# Editing a minibinder against a Methanosarcinales nucleotidyltransferase

Target nucleotidyltransferase: MLTRKQIEKIALKNRVSLFTQERDYVQAVYLSLLYSKTIGLIAASLDHIFAEKVRALLVRGMARDLYDLWFLLERRVKPDIELINSKLALYDKSYSSEEMSERIAQLEKGWSKDLLPLLGVVVPYEVAAKRVVDGLMSVS

Starting binder: MSDKDDEEKRRKISEIFEEMQEYVQEYKETLARYDGDADLHELVEGLEKIAEKMEESKERLREILS

This is the structural model for those sequences.
Amino acid sequence: MLTRKQIEKIALKNRVSLFTQERDYVQAVYLSLLYSKTIGLIAASLDHIFAEKVRALLVRGMARDLYDLWFLLERRVKPDIELINSKLALYDKSYSSEEMSERIAQLEKGWSKDLLPLLGVVVPYEVAAKRVVDGLMSVS
Amino acid sequence: MSDKDDEEKRRKISEIFEEMQEYVQEYKETLARYDGDADLHELVEGLEKIAEKMEESKERLREILS
Repeated sequence: MLTRKQIEKIALKNRVSLFTQERDYVQAVYLSLLYSKTIGLIAASLDHIFAEKVRALLVRGMARDLYDLWFLLERRVKPDIELINSKLALYDKSYSSEEMSERIAQLEKGWSKDLLPLLGVVVPYEVAAKRVVDGLMSVS
Repeated sequence: MSDKDDEEKRRKISEIFEEMQEYVQEYKETLARYDGDADLHELVEGLEKIAEKMEESKERLREILS
């Protein structure tokens, strides 16, 4: 077992290397934390955007809103009921799967007409509607 | 580890630090351009690309420290 004097002698002999190693370690820890925070912020940004699109579909009911929800689900964004309800609370609403189903059903007739000028190529209504209904079933 | 090896390791870590700071700035700018009605495809692809770059830089950091 090294004595305190022996530890101090080794540290003095390697003073520059120890200081450099401690700084490199701190930078590496900082960079690992920066990575984790940034990845988490990206995921949280997508979660917020999804919840905003749920609100938009329920409040304004545009075909683009259903399309955007489908797109986000295809990119594996997971619905968050608490976040959805926080966005809806600004409109004195809470999430209702019955209301969502009614809003989605109202979009079938105008689907291609509304979306082709905006997007050029569009997933079929039935595909988008089924995906979004299924994806939102877990929140209710 | 030699002084040259320590200096090269330090240089590589500094490069990763600069890269990651640039990616954080890209993330902020990408969100700032999105106005809710903009092309969601472009936003999502931009965020995914930033995440890929962050992952690549983190993997290089891991290799340097191994």

All structures and binding outcomes here were predicted computationally, and none was measured.

## Ile13Met/His41Thr

For this binder, Ile13Met/His41Thr was predicted to be roughly binding-neutral. On the first helix, Met13 kept target Gln27 and traded target Asp24 for Ala28. On the second, Thr41 still touched target Tyr67's neighbour Phe71 but lost histidine's hydrogen bond and packing with Tyr67 itself. New contacts may have offset that loss, and the starting design remained the baseline.

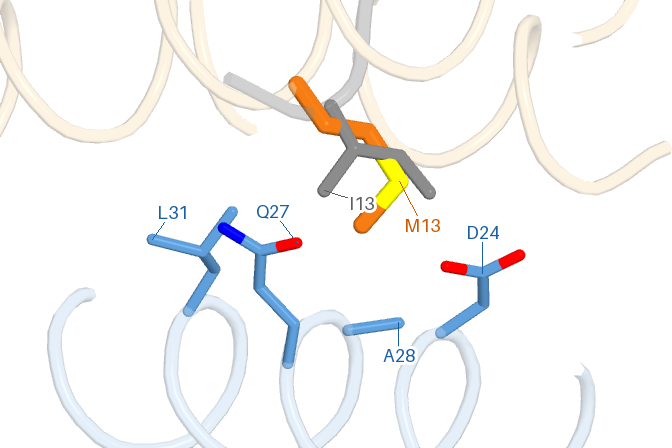
Ile13Met beside target Asp24, Gln27, Ala28 and Leu31, with the old side chain gray, the new one orange and target residues blue. Throughout, dashed lines are the polar contacts of just the one model drawn; the text goes by what most predictions agree on, which may be fewer bonds.

## Phe17Asp/Asp37Pro

Modelled binding for Phe17Asp/Asp37Pro showed a loss relative to the baseline. Asp17 gained a salt bridge to target Arg4 and a hydrogen bond to Gln27, but gave up packing against target Tyr30. In the binder's loop, uncharged Pro37 lost the salt bridge to target Arg60. The new polar contacts apparently did not compensate.

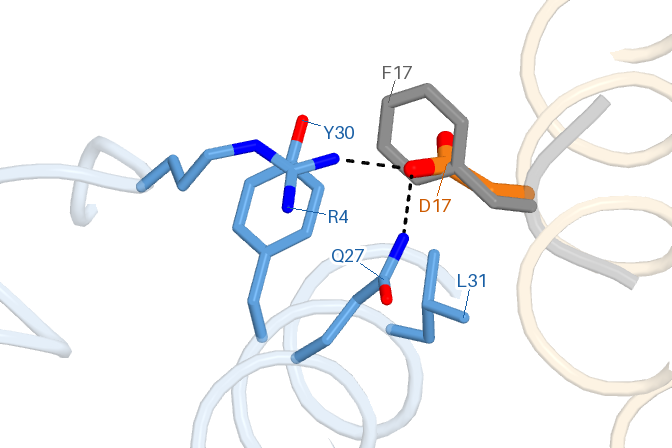
Phe17Asp with target Arg4, Gln27, Tyr30 and Leu31.

## Leu40Met/Glu45Asn/Leu61Gln

Swapped into the baseline, Leu40Met/Glu45Asn/Leu61Gln impaired predicted binding. Met40 reached further, adding target Ile49 and Lys53. However, Asn45 reduced a salt bridge with target Arg75 to a hydrogen bond, and polar Gln61 lost target Ala28. Any of these second-helix edits could have been responsible.

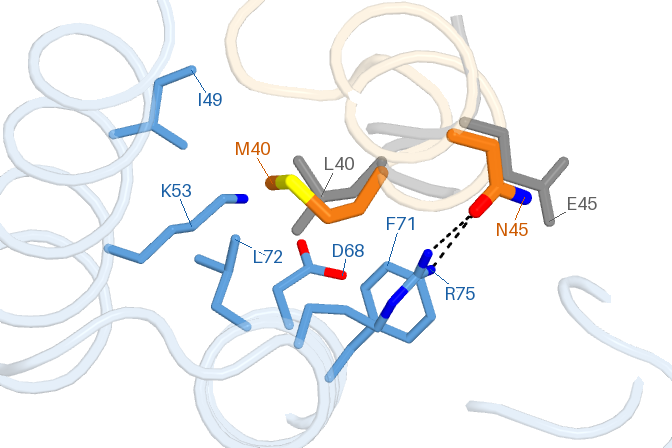
Leu40Met/Glu45Asn with target Ile49, Lys53, Phe71 and Arg75.

## Ala51Trp/Glu55Met

Ala51Trp/Glu55Met was predicted to hinder binding severely. Trp51 settled against target Ile39, but Met55 lost glutamate's hydrogen bond and packing with target Tyr35. Binder Ile50 also left target Ile42, suggesting that the bulky tryptophan may have nudged the second helix out of place.

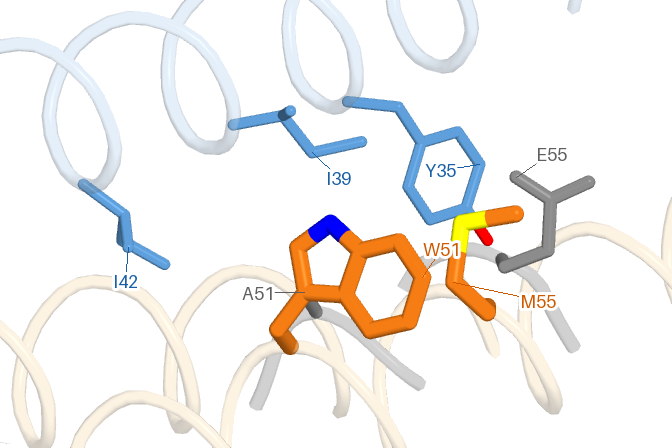
Ala51Trp/Glu55Met with target Tyr35, Ile39 and Ile42.

## Ala38Lys/Val44Phe/Glu55Ile

For Ala38Lys/Val44Phe/Glu55Ile, computed binding fell far below the baseline. No reliable bound structure emerged, leaving only the old contacts as clues. Lysine brought positive charge to a loop position near target Arg64, phenylalanine may have crowded target Phe71 and Arg75, and isoleucine's side chain could not hydrogen-bond to target Tyr35.

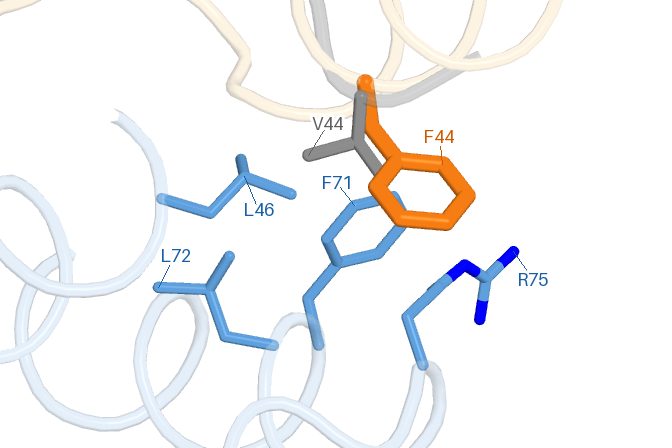
Val44Phe with target Leu46, Phe71, Leu72 and Arg75.

## Asp37Gln/Lys58Leu

Introducing Asp37Gln/Lys58Leu sharply impaired predicted binding. Leu58 kept target Tyr35 and added Leu31 and Ser32, but neutral Gln37 lost the salt bridge to target Arg60, and binder Ile50 parted from target Ile42. As with proline earlier, removing the charge at position 37 accompanied a loss, although neither design isolated it.

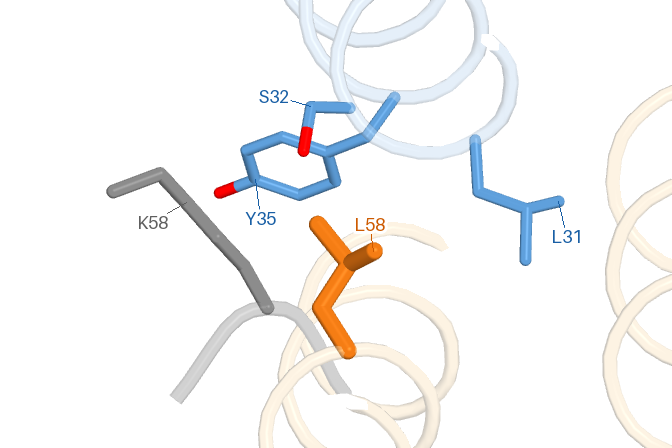
Lys58Leu with target Leu31, Ser32 and Tyr35.

## Val24Ile/Leu40Glu

In this binder, Val24Ile/Leu40Glu greatly hindered modelled binding, and the docking was uncertain. Val24, which had rested on target Leu34, grew only modestly. Leu40 had nestled against target Asp68, Phe71 and Leu72, so glutamate was the likelier culprit, putting a negative charge beside an acid and hydrophobic side chains.

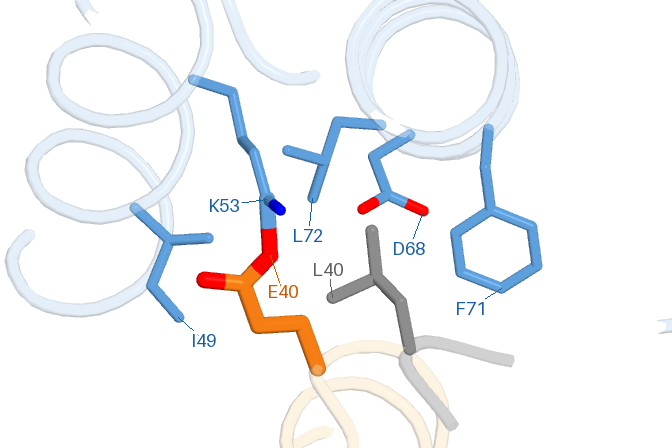
Leu40Glu with target Asp68, Phe71 and Leu72.

## Met20Leu/His41Met

The binding prediction for Met20Leu/His41Met was a large loss, with no trustworthy complex to inspect. Branched leucine may have fitted target Leu31 less well than flexible Met20 had. Met41 removed the ring that hydrogen-bonded to target Tyr67, but the threonine design had tolerated losing that bond, so this alone seemed an insufficient explanation.

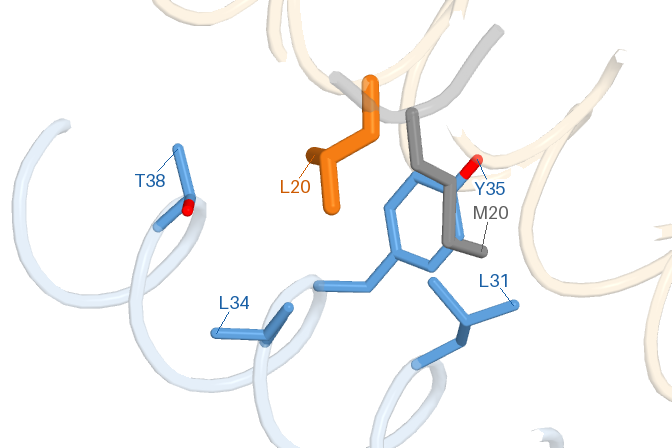
Met20Leu with target Leu31, Leu34, Tyr35 and Thr38.

## Phe17Leu/Val44Leu/Glu55Tyr

Placed in the baseline, Phe17Leu/Val44Leu/Glu55Tyr badly weakened predicted binding, and the binder could not be positioned reliably. Phe17 had lain against target Tyr30 and Leu31, Val44 against target Phe71 and Arg75, and Glu55 against target Tyr35. Extra bulk at 44 or 55 was a plausible cause, though unconfirmed.

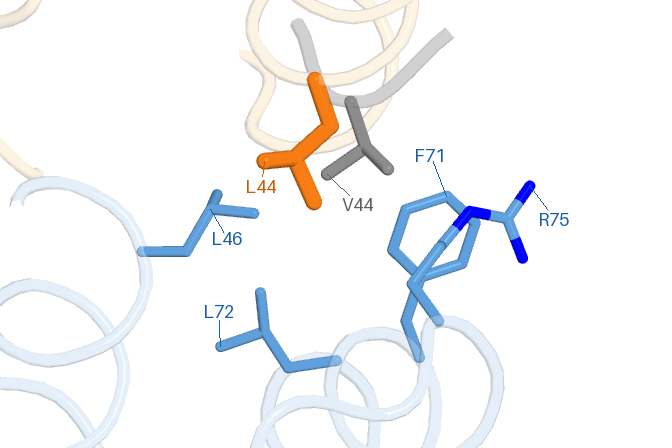
Val44Leu with target Leu46, Phe71, Leu72 and Arg75.

## Ile50Val/Lys58His

Ile50Val/Lys58His was predicted to help binding. On the second helix, the smaller Val50 still met target Ile42, while His58 kept target Tyr35 and added Ser32. A compact ring may have suited that surface better than flexible lysine, though the edits were not tested separately. Binder Tyr27 lost its hydrogen bond to the backbone of target Leu41. This design became the baseline, carrying both edits forward.

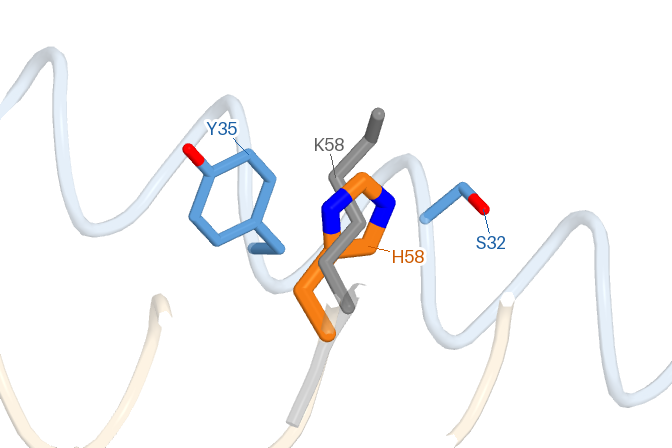
Lys58His with target Ser32 and Tyr35.

## Ile13Gln/Leu40His/Glu55Val

Computed binding for Ile13Gln/Leu40His/Glu55Val dropped far below the new baseline, without a dependable bound arrangement. Ile13 had touched target Gln27, and Glu55 by now only grazed target Tyr35. Suspicion therefore fell on position 40, where a more polar side chain again replaced the leucine facing target Phe71 and Leu72.

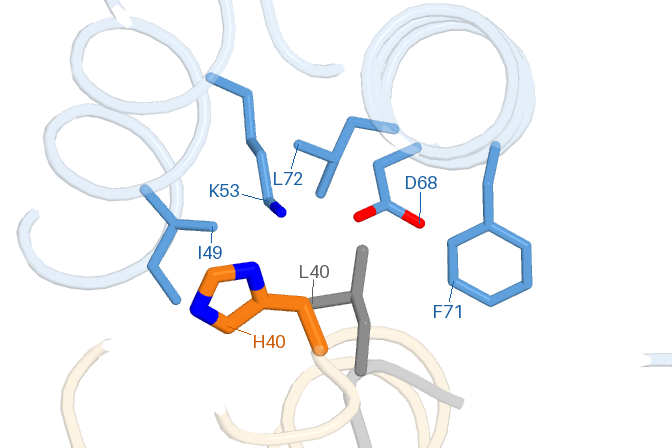
Leu40His with target Asp68, Phe71 and Leu72.

## Leu31Ala/Tyr34Phe

Swapping in Leu31Ala/Tyr34Phe impaired modelled binding. The binder's short Ala31 scarcely reached target Ser45, while its Phe34 kept target Ile49. Nearby, binder Asp39 gained a salt bridge to target Arg64, but the loop's bonds to target Lys53 and Arg60 vanished, as did Leu40's contact with target Phe71. The edits may have shifted the loop.

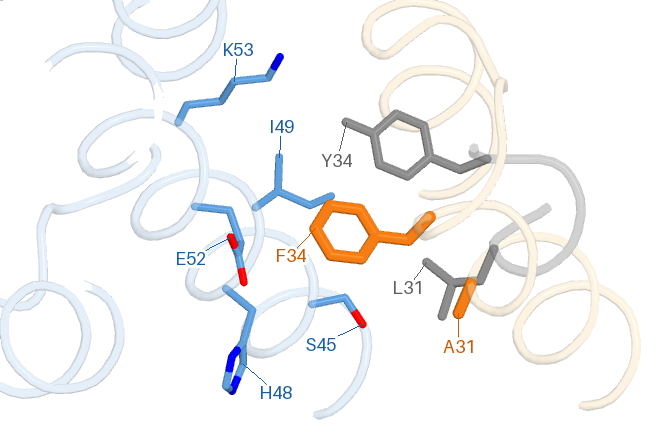
Leu31Ala/Tyr34Phe with target Ser45, Ile49 and Lys53.

## Asp39Val/His41Tyr

For this binder, Asp39Val/His41Tyr was expected to hinder binding. Loop position 39 only brushed target Arg64 before and after, though valine removed a potentially helpful negative charge. Tyr41 kept target Phe71 but lost the hydrogen bond and packing with target Tyr67, perhaps because the larger ring sat differently.

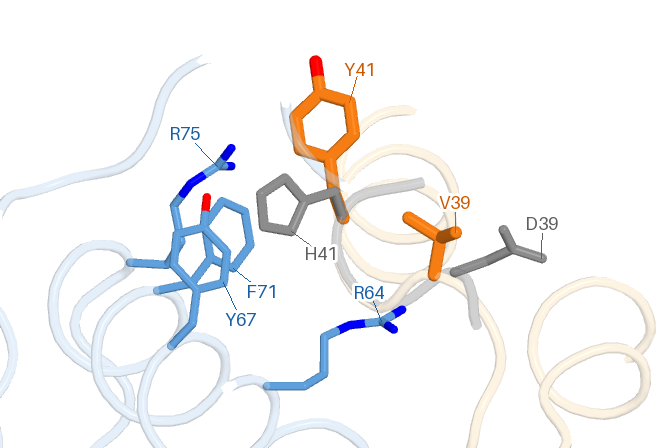
Asp39Val/His41Tyr with target Arg64, Tyr67, Phe71 and Arg75.

## Tyr27Val/Val44Asn

The predicted result for Tyr27Val/Val44Asn was a large loss of binding, with the complex left unresolved. Valine probably could not replace Tyr27, which had spanned target Leu41 and Ile42 and hydrogen-bonded to Ser45. Asn44 also put a polar amide where valine had met the ring of target Phe71.

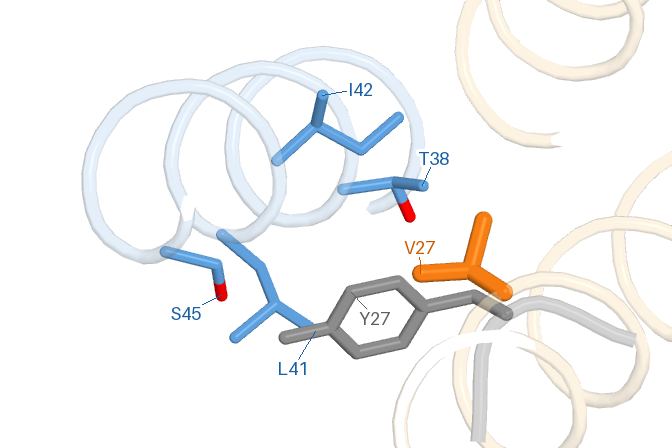
Tyr27Val with target Thr38, Leu41, Ile42 and Ser45.

## Ala38Leu/Met54Tyr

Added to the baseline, Ala38Leu/Met54Tyr strongly impaired computed binding and gave no convincing placement. Ala38 had sat at the edge of target Arg64, and Met54 against target Tyr35 and Thr38. Both edits added bulk, so crowding at either site was possible.

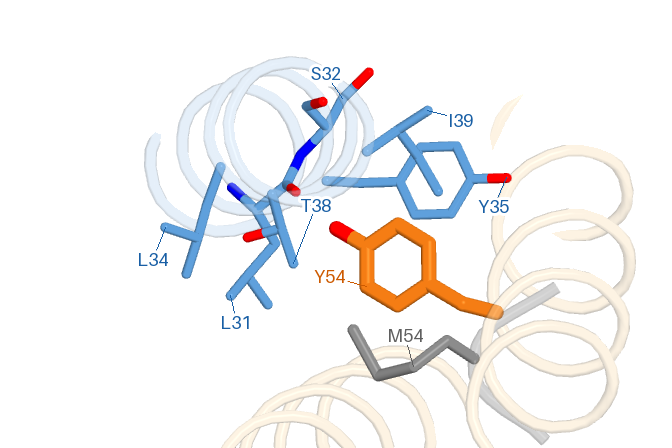
Met54Tyr with target Leu34, Tyr35, Thr38 and Ile39.

## Phe17Lys/Gln21Glu/Glu45Phe

Phe17Lys/Gln21Glu/Glu45Phe helped predicted binding. Lys17 preserved packing with target Tyr30 and Leu31, presumably through its hydrocarbon stem. Glu21 hydrogen-bonded to target Tyr30, which glutamine had only skimmed in the baseline. Glu45 no longer had a stable partner, whereas Phe45 lay against target Phe71 and Arg75, both suitable neighbours for an aromatic ring. No edit could be credited alone, and all three were kept.

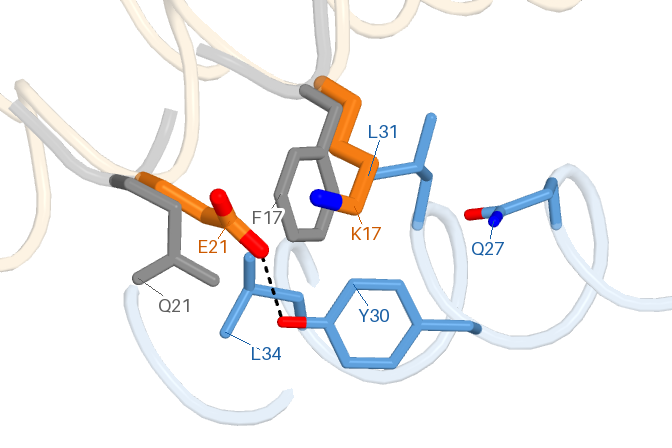
Phe17Lys/Gln21Glu with target Gln27, Tyr30, Leu31 and Leu34.

## What this target wants from a binder

The best design combined Ile50Val/Lys58His with Phe17Lys/Gln21Glu/Glu45Phe and was predicted to bind far better than the start.

Final binder: MSDKDDEEKRRKISEIKEEMEEYVQEYKETLARYDGDADLHELVFGLEKVAEKMEESHERLREILS

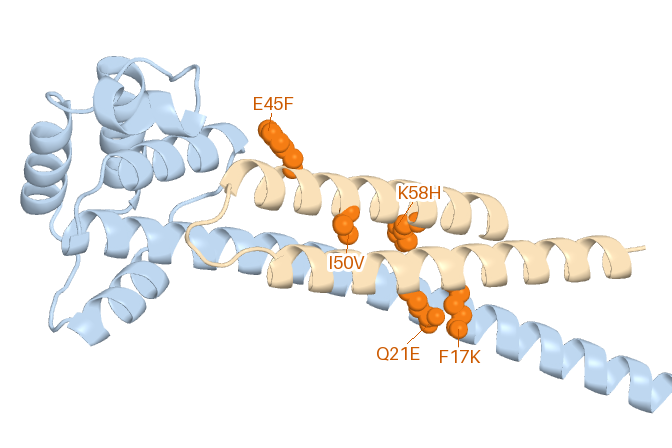
The final complex, with the target pale blue, the binder pale orange and side chains that differ from the start as orange spheres.

The predictions favored hydrophobic side chains around target Phe71: leucine at binder position 40, compact valine at 44 and phenylalanine at 45, with His41 reaching target Tyr67. Around target Tyr35, they favored flexible methionines at binder positions 20 and 54, alongside Glu55 and His58. Between these patches, the binder's aromatic Tyr27 and small, nonpolar Val50 covered target Ile42, while its Leu31 met target Ser45.

The favored polar contacts paired binder acids with target donors: Asp37 with Arg60, Glu48 with Arg75 and Glu21 with Tyr30. Binder position 17 accepted either phenylalanine or lysine, both long enough to rest against target Tyr30 and Leu31.

Because edits always came in groups, the warnings are inferences. The predictions disfavored designs with polar residues at binder position 40, larger or polar ones at 44, bulky rings at 51 or 54, shortened side chains at 27 or 31, or no negative charge at 37.